Client: The target is a helix-turn-helix protein from Microbacterium: MPRPPASITDPQSAQKAARLGGLLGAARRSVGISQQRLAEQAGVSIGSVAKLEAGRNPEPGFFLVARVVSALSHAMSAPKRSALQADVHAFFQQ

The starting minibinder is: SDEEAFKLAIEFHAAIHGKSVDPKSARKSVSKEGVSKKEKIALLKVLLKFFGKFFSEEEKEKIRKELAALQ

Consultant: All structures and binding effects here are computed predictions, with no laboratory measurement behind them.

Client: Does I16A make this a weaker binder?

Consultant: No, predicted binding is about unchanged. In the binder's first helix, I16 rests against target L20 and P60. Alanine keeps only P60, which binder H17 now also lies against, so the larger side chain seems dispensable. The starting sequence remains the working design.

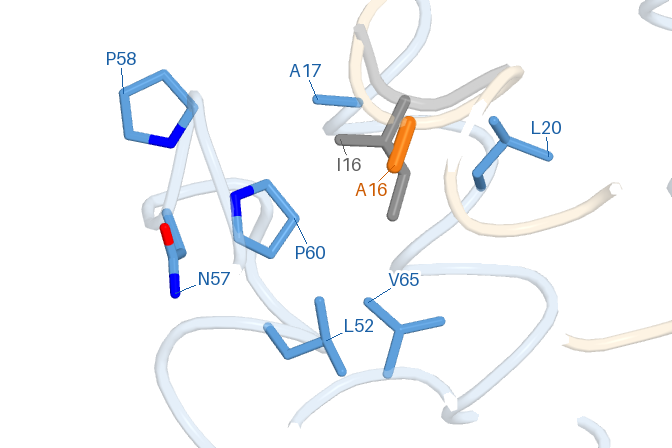
I16A near target L20 and P60, with the old side chain gray, the new one orange and target residues blue. Here and below, any dashes link polar atoms that lie close in one sampled model; a bond that most other predictions lack is treated as absent in the text.

Client: Say whether A5V/F12D/A15G hurts or helps.

Consultant: It hurts predicted binding badly, leaving no reliable pose. In the first helix, A5 meets target S70, A15 meets target L20 and F92, and F12 fills a hydrophobic patch of target L20, L24, V65 and V88. Burying aspartate there is probably costly, and glycine can loosen a helix, but the effects can't be separated.

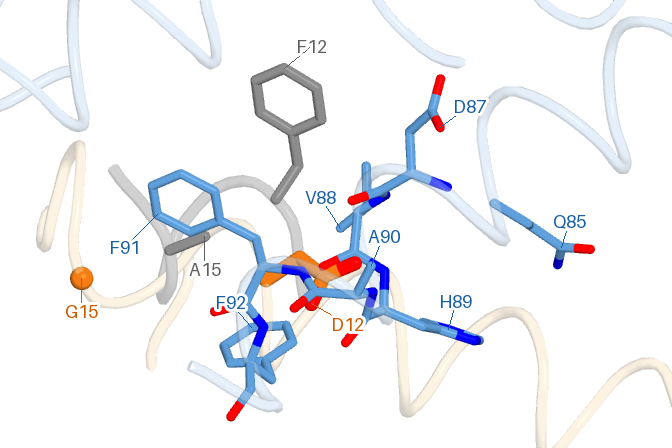
F12D/A15G overlaid on the earlier pose, with target V88, F91 and F92.

Client: What happens with F12E/E39Q/L43F?

Consultant: Predicted binding gets much weaker, and the placement is uncertain. Position 12 again takes a charge. In the third helix, E39 loses the charge that pairs with target R67, and L43 grows beside target F62 and F63. Any of these could contribute.

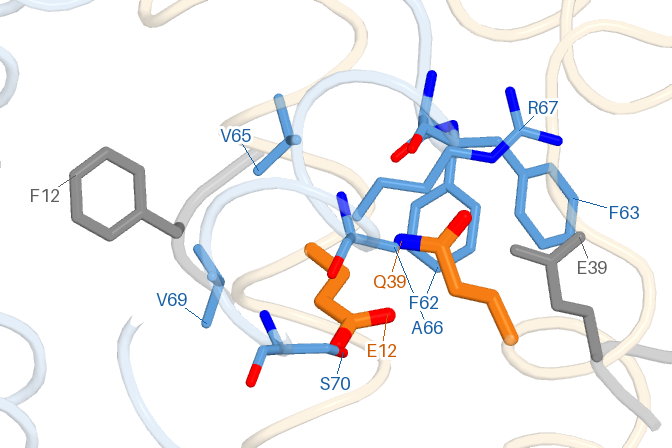
F12E/E39Q overlaid on the earlier pose, with target F63, V65 and R67.

Client: Would L43W alone bind weaker or stronger than the working design?

Consultant: Weaker, the prediction says, with no dependable pose. Leucine sits against the rings of target F62 and F63. Tryptophan is hydrophobic too, so the trouble may be shape.

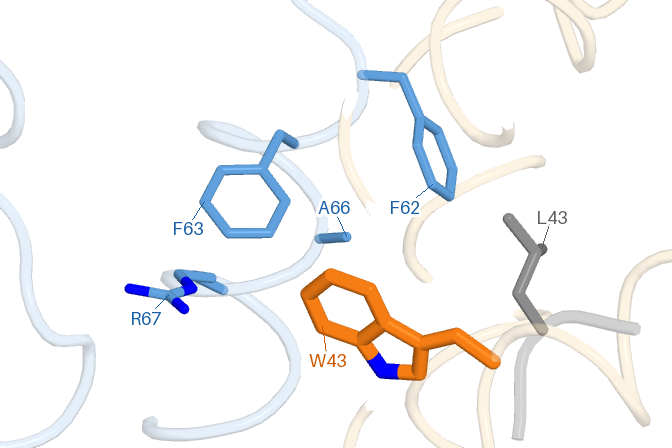
L43W beside target F62 and F63.

Client: Is L8Y harmful or helpful?

Consultant: Harmful, as modelled. Binder L8 nestles among target V69, L84, Q85 and V88. The mutant's position is unresolved, but a rigid ring with a polar tip plausibly suits this mostly aliphatic pocket less well.

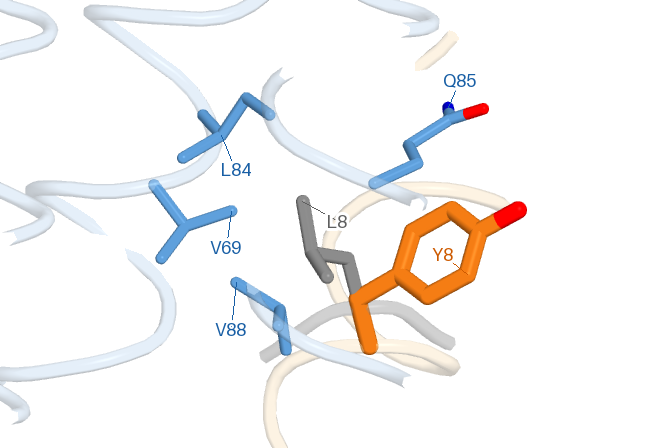
L8Y among target V69, L84, Q85 and V88.

Client: Does A26S weaken binding?

Consultant: Yes, greatly in the prediction, and no clear pose emerges. A26, in the second helix, touches target F62. A hydroxyl may be unwelcome beside that ring, though the contact hardly explains so large a loss.

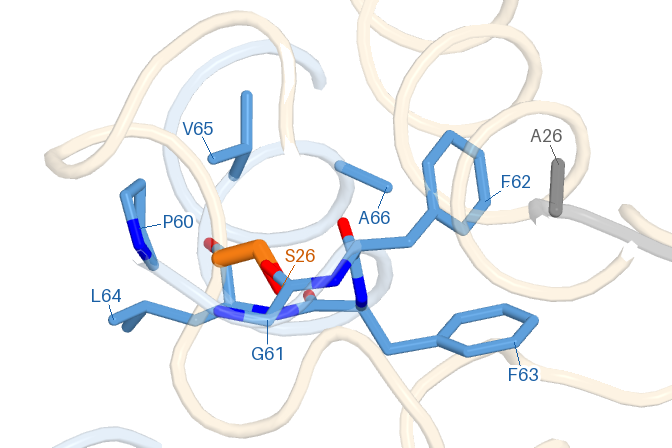
A26S overlaid on the earlier pose, with target F62 and F63.

Client: Tell me whether V35A hurts or helps.

Consultant: Neither, by prediction. This binder loop residue touches target F63 as either valine or alanine, so a methyl group appears sufficient. The working design keeps valine.

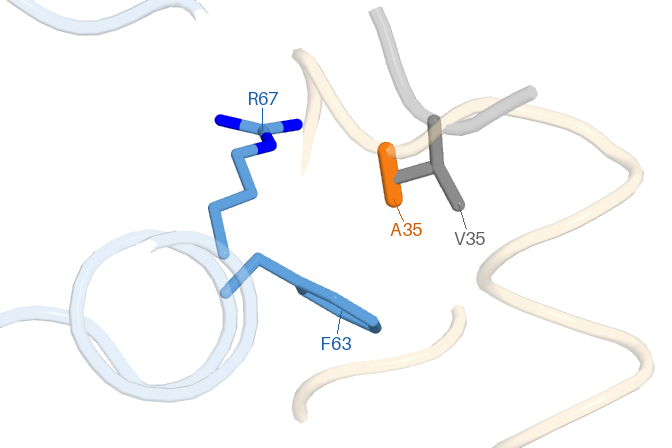
V35A near target F63 and R67.

Client: What if we go with A9I/F12L/E39L?

Consultant: Expected binding falls sharply, without a trustworthy pose. Binder A9 fits against target F62, A66 and V69, where isoleucine may be crowded. The mutant also gives up the ring at 12 and the salt bridge to target R67, so the cause is unclear.

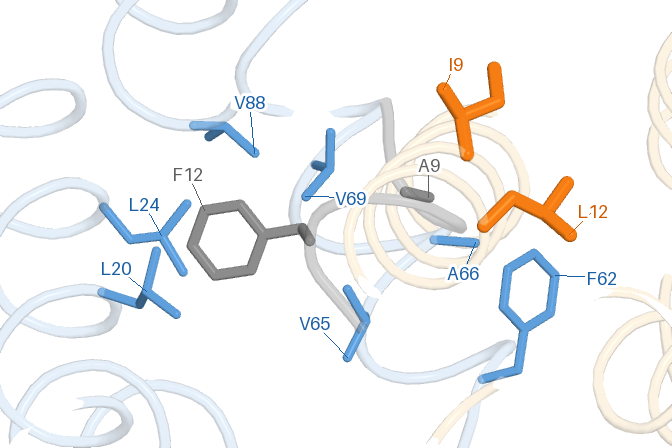
A9I/F12L overlaid on the earlier pose, with target L20, F62, A66 and V69.

Client: Would L8Y/A15I/E39R bind weaker or stronger?

Consultant: Weaker, going by the prediction, and its placement is doubtful. L8Y was already unfavorable alone. Isoleucine adds bulk near target L20 and F92, and arginine could repel target R67, but neither effect is isolated.

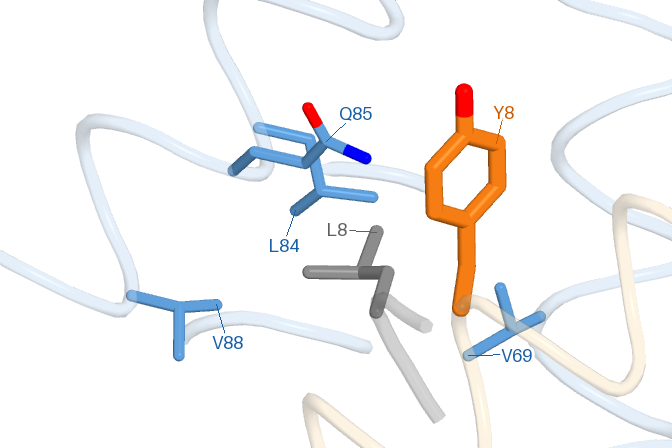
L8Y with target V69, L84, Q85 and V88.

Client: Is L8H/A15V/I16P harmful or helpful?

Consultant: Very harmful, the modelling suggests, with no settled pose. Histidine brings polarity to the pocket by target V69 and V88, while valine and especially proline are poor helix formers. Together they may disrupt the binder's main contact helix.

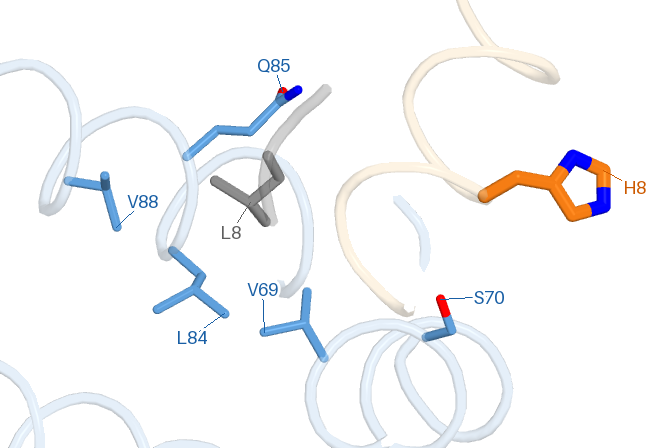
L8H overlaid on the earlier pose, with target V69, L84 and V88.

Client: Does A14E make it a weaker binder?

Consultant: No, computed binding stays about level. Both residues touch target F92. This first-helix position is probably exposed enough for the charge to stay in water. The working design keeps alanine.

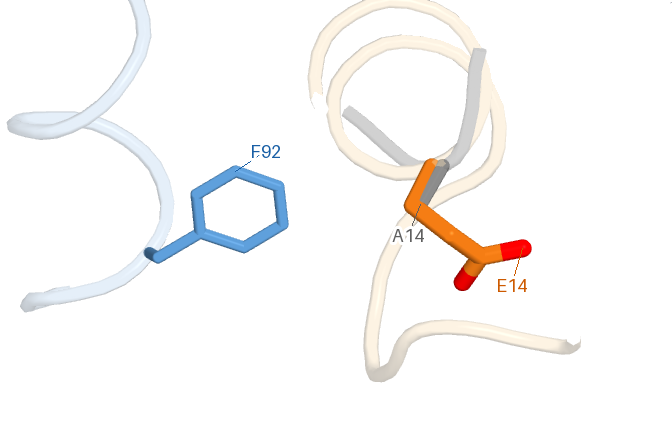
A14E beside target F92.

Client: Say whether A5E hurts or helps.

Consultant: It hurts predicted binding, and the pose becomes uncertain. Alanine lies against target S70, perhaps too closely to admit a long, charged side chain.

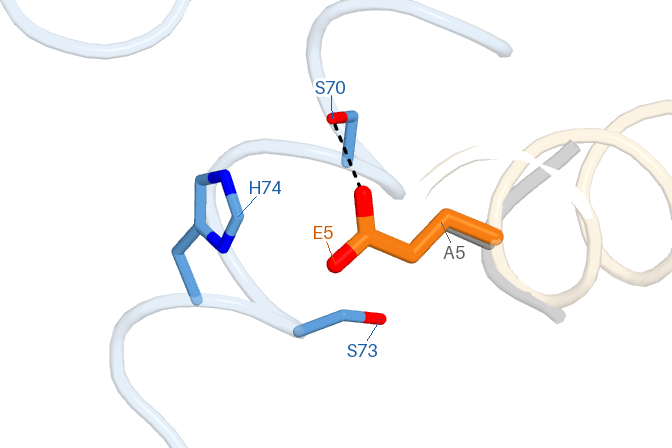
A5E near target S70, S73 and H74.

Client: What happens with L8E?

Consultant: Predicted binding weakens, with no convincing pose. A carboxylate replaces the leucine among target V69, L84 and V88. Taken with L8Y, this suggests the pocket prefers a purely nonpolar side chain.

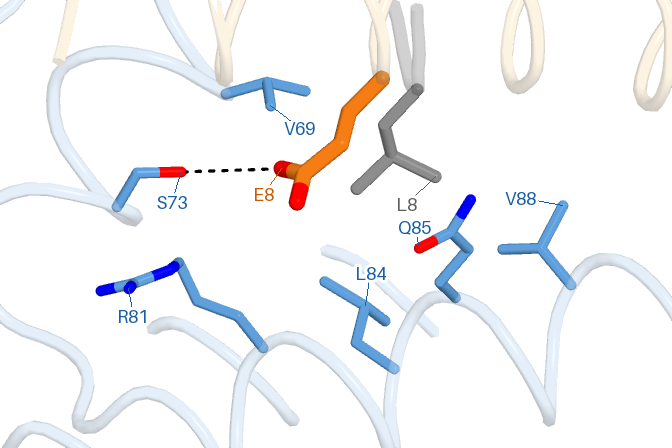
L8E among target V69, R81, L84 and V88.

Client: Would K19M bind weaker or stronger?

Consultant: Weaker is the expectation, and the mutant can't be placed reliably. Binder K19 sits in a loop and only grazes target F92, so the contacts don't explain this.

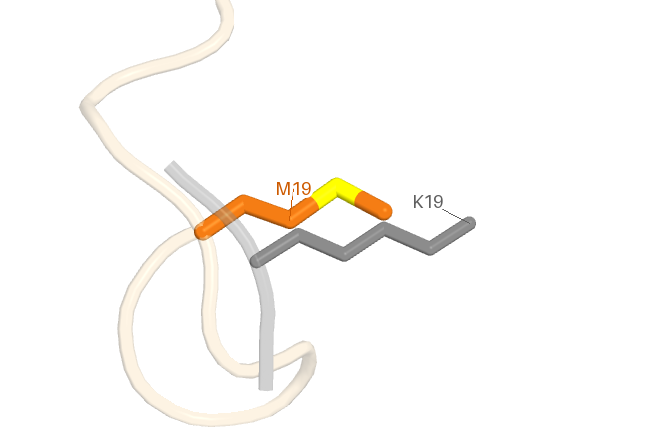
K19M, with no target residue close enough to draw.

Client: Is K19Q/A26P/E39R harmful or helpful?

Consultant: Strongly harmful in the prediction, which gives no firm pose. Besides changing the loop lysine, it puts proline in the second helix by target F62 and a positive charge opposite target R67. Their shares of the loss are unknown.

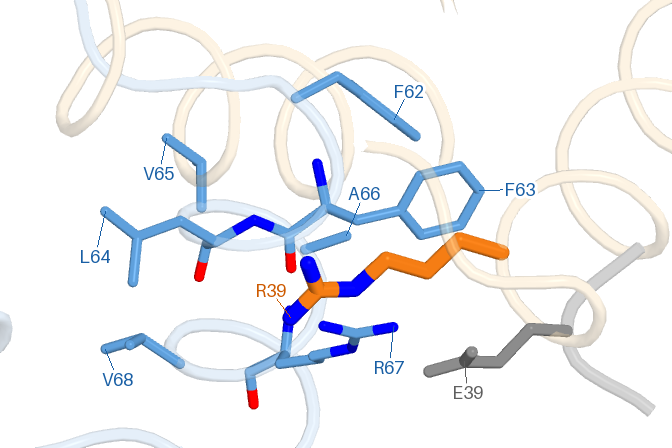
E39R overlaid on the earlier pose, with target F63 and R67.

Client: Does H13W make this a weaker binder?

Consultant: No, a much stronger one by prediction. Like histidine, tryptophan hydrogen-bonds to the backbone of target P60 and lies against target F62 and V65. Its larger ring probably buries more hydrophobic surface while retaining an NH donor. Elsewhere, binder I16, H17 and P23 gain contacts with target A17, P60 and F92, respectively. This becomes the working design.

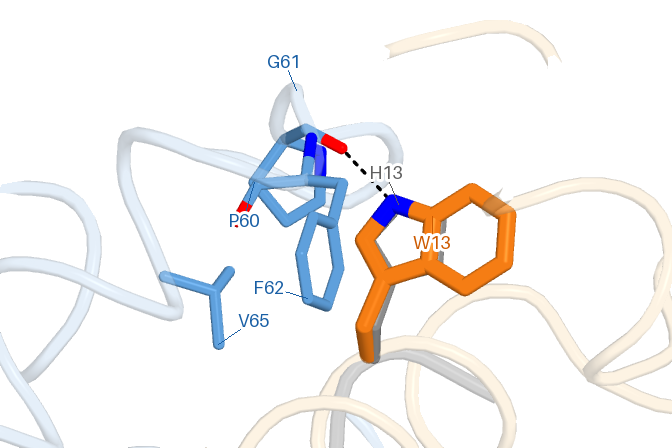
H13W beside target P60, F62 and V65.

Client: On that background, say whether S20P/V21F/P23L hurts or helps.

Consultant: It helps predicted binding. In the loop, position 20 has no steady target contact before or after, but F21 reaches target F62, which valine did not. Binder V30 also picks up target F63. Meanwhile, position 23 lets go of target F92, W13 loses target V65, and binder E11 loses its hydrogen bond and packing with target H89. The added aromatic contact may outweigh these losses, though no mutation can be credited alone. All three join the working design.

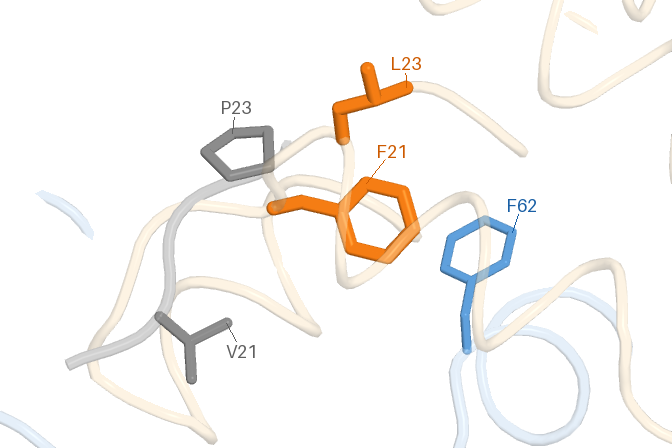
V21F/P23L with target F62, the old binder overlaid on the new pose.

Client: What happens if we add F6L/E11R/G34L?

Consultant: Predicted binding drops steeply, leaving the pose in doubt. Binder F6 covers target F62, F63 and A66, and leucine offers less surface. The backbone of binder G34 hydrogen-bonds to target R67, possibly in a loop shape that needs glycine. E11 by now only brushes target V88, H89 and F92, but can't be ruled out.

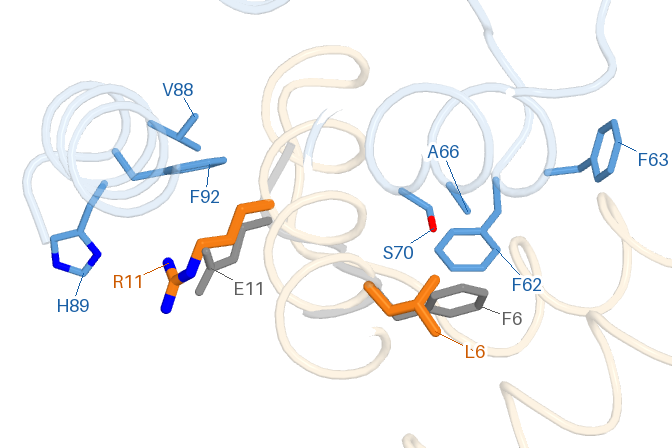
F6L/E11R with target F62, F63, H89 and F92.

Client: Would L43V bind weaker or stronger than the working design?

Consultant: Much weaker, as predicted. Valine still touches target F62 and F63, so lost partners don't explain it. Being shorter and beta-branched, it may fill the space poorly or unsettle the third helix. With L43W, this points to a need for leucine's shape.

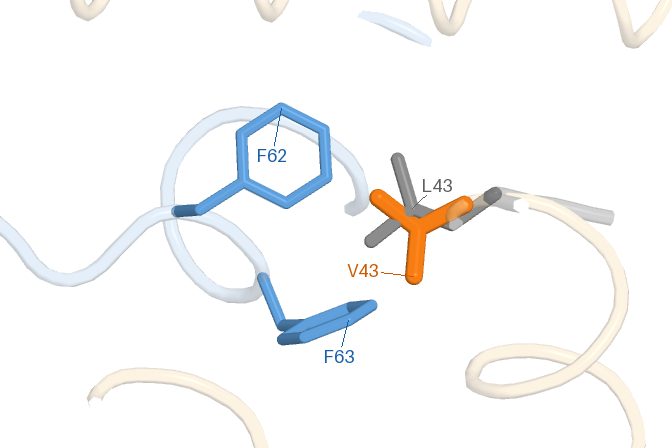
L43V beside target F62 and F63.

Client: Which design is best overall?

Consultant: The one carrying H13W/S20P/V21F/P23L, predicted to bind far better than the start, with a confidently modelled interface: SDEEAFKLAIEFWAAIHGKPFDLKSARKSVSKEGVSKKEKIALLKVLLKFFGKFFSEEEKEKIRKELAALQ

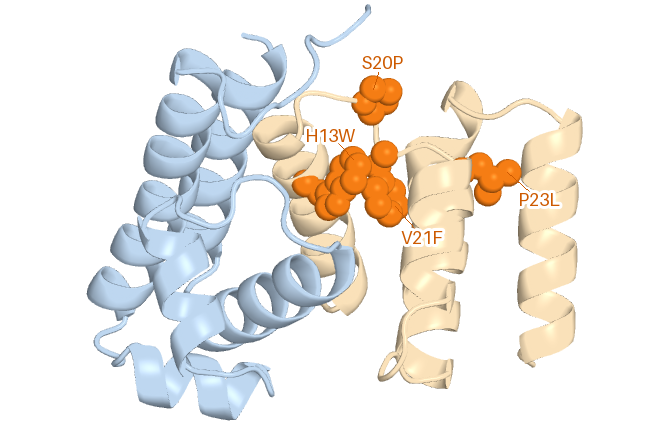
The final complex, target pale blue and binder pale orange, with side chains that differ from the start as orange spheres.

Client: What does this target want from a binder?

Consultant: The predictions favor nonpolar cover for target F62 and F63, supplied by binder F6, I10, W13, F21, V30 and L43. Tryptophan at 13, which also bonds to the target's P60 backbone, is the clearest single gain. They favor leucine at 8 and 43, and alanine at 5 and 26.

Binder F12 on the patch around target L20 and V88, the small A9 and A15, and G34 and E39 facing target R67 also look worth keeping, though they were only changed in combinations. Alanine is tolerated at 16 and 35, and glutamate at 14. The predictions argue against charge at 5 or 8, a hydroxyl at 26, resizing 43 and methionine at 19, and more tentatively against charge at 12 or proline within the contact helices.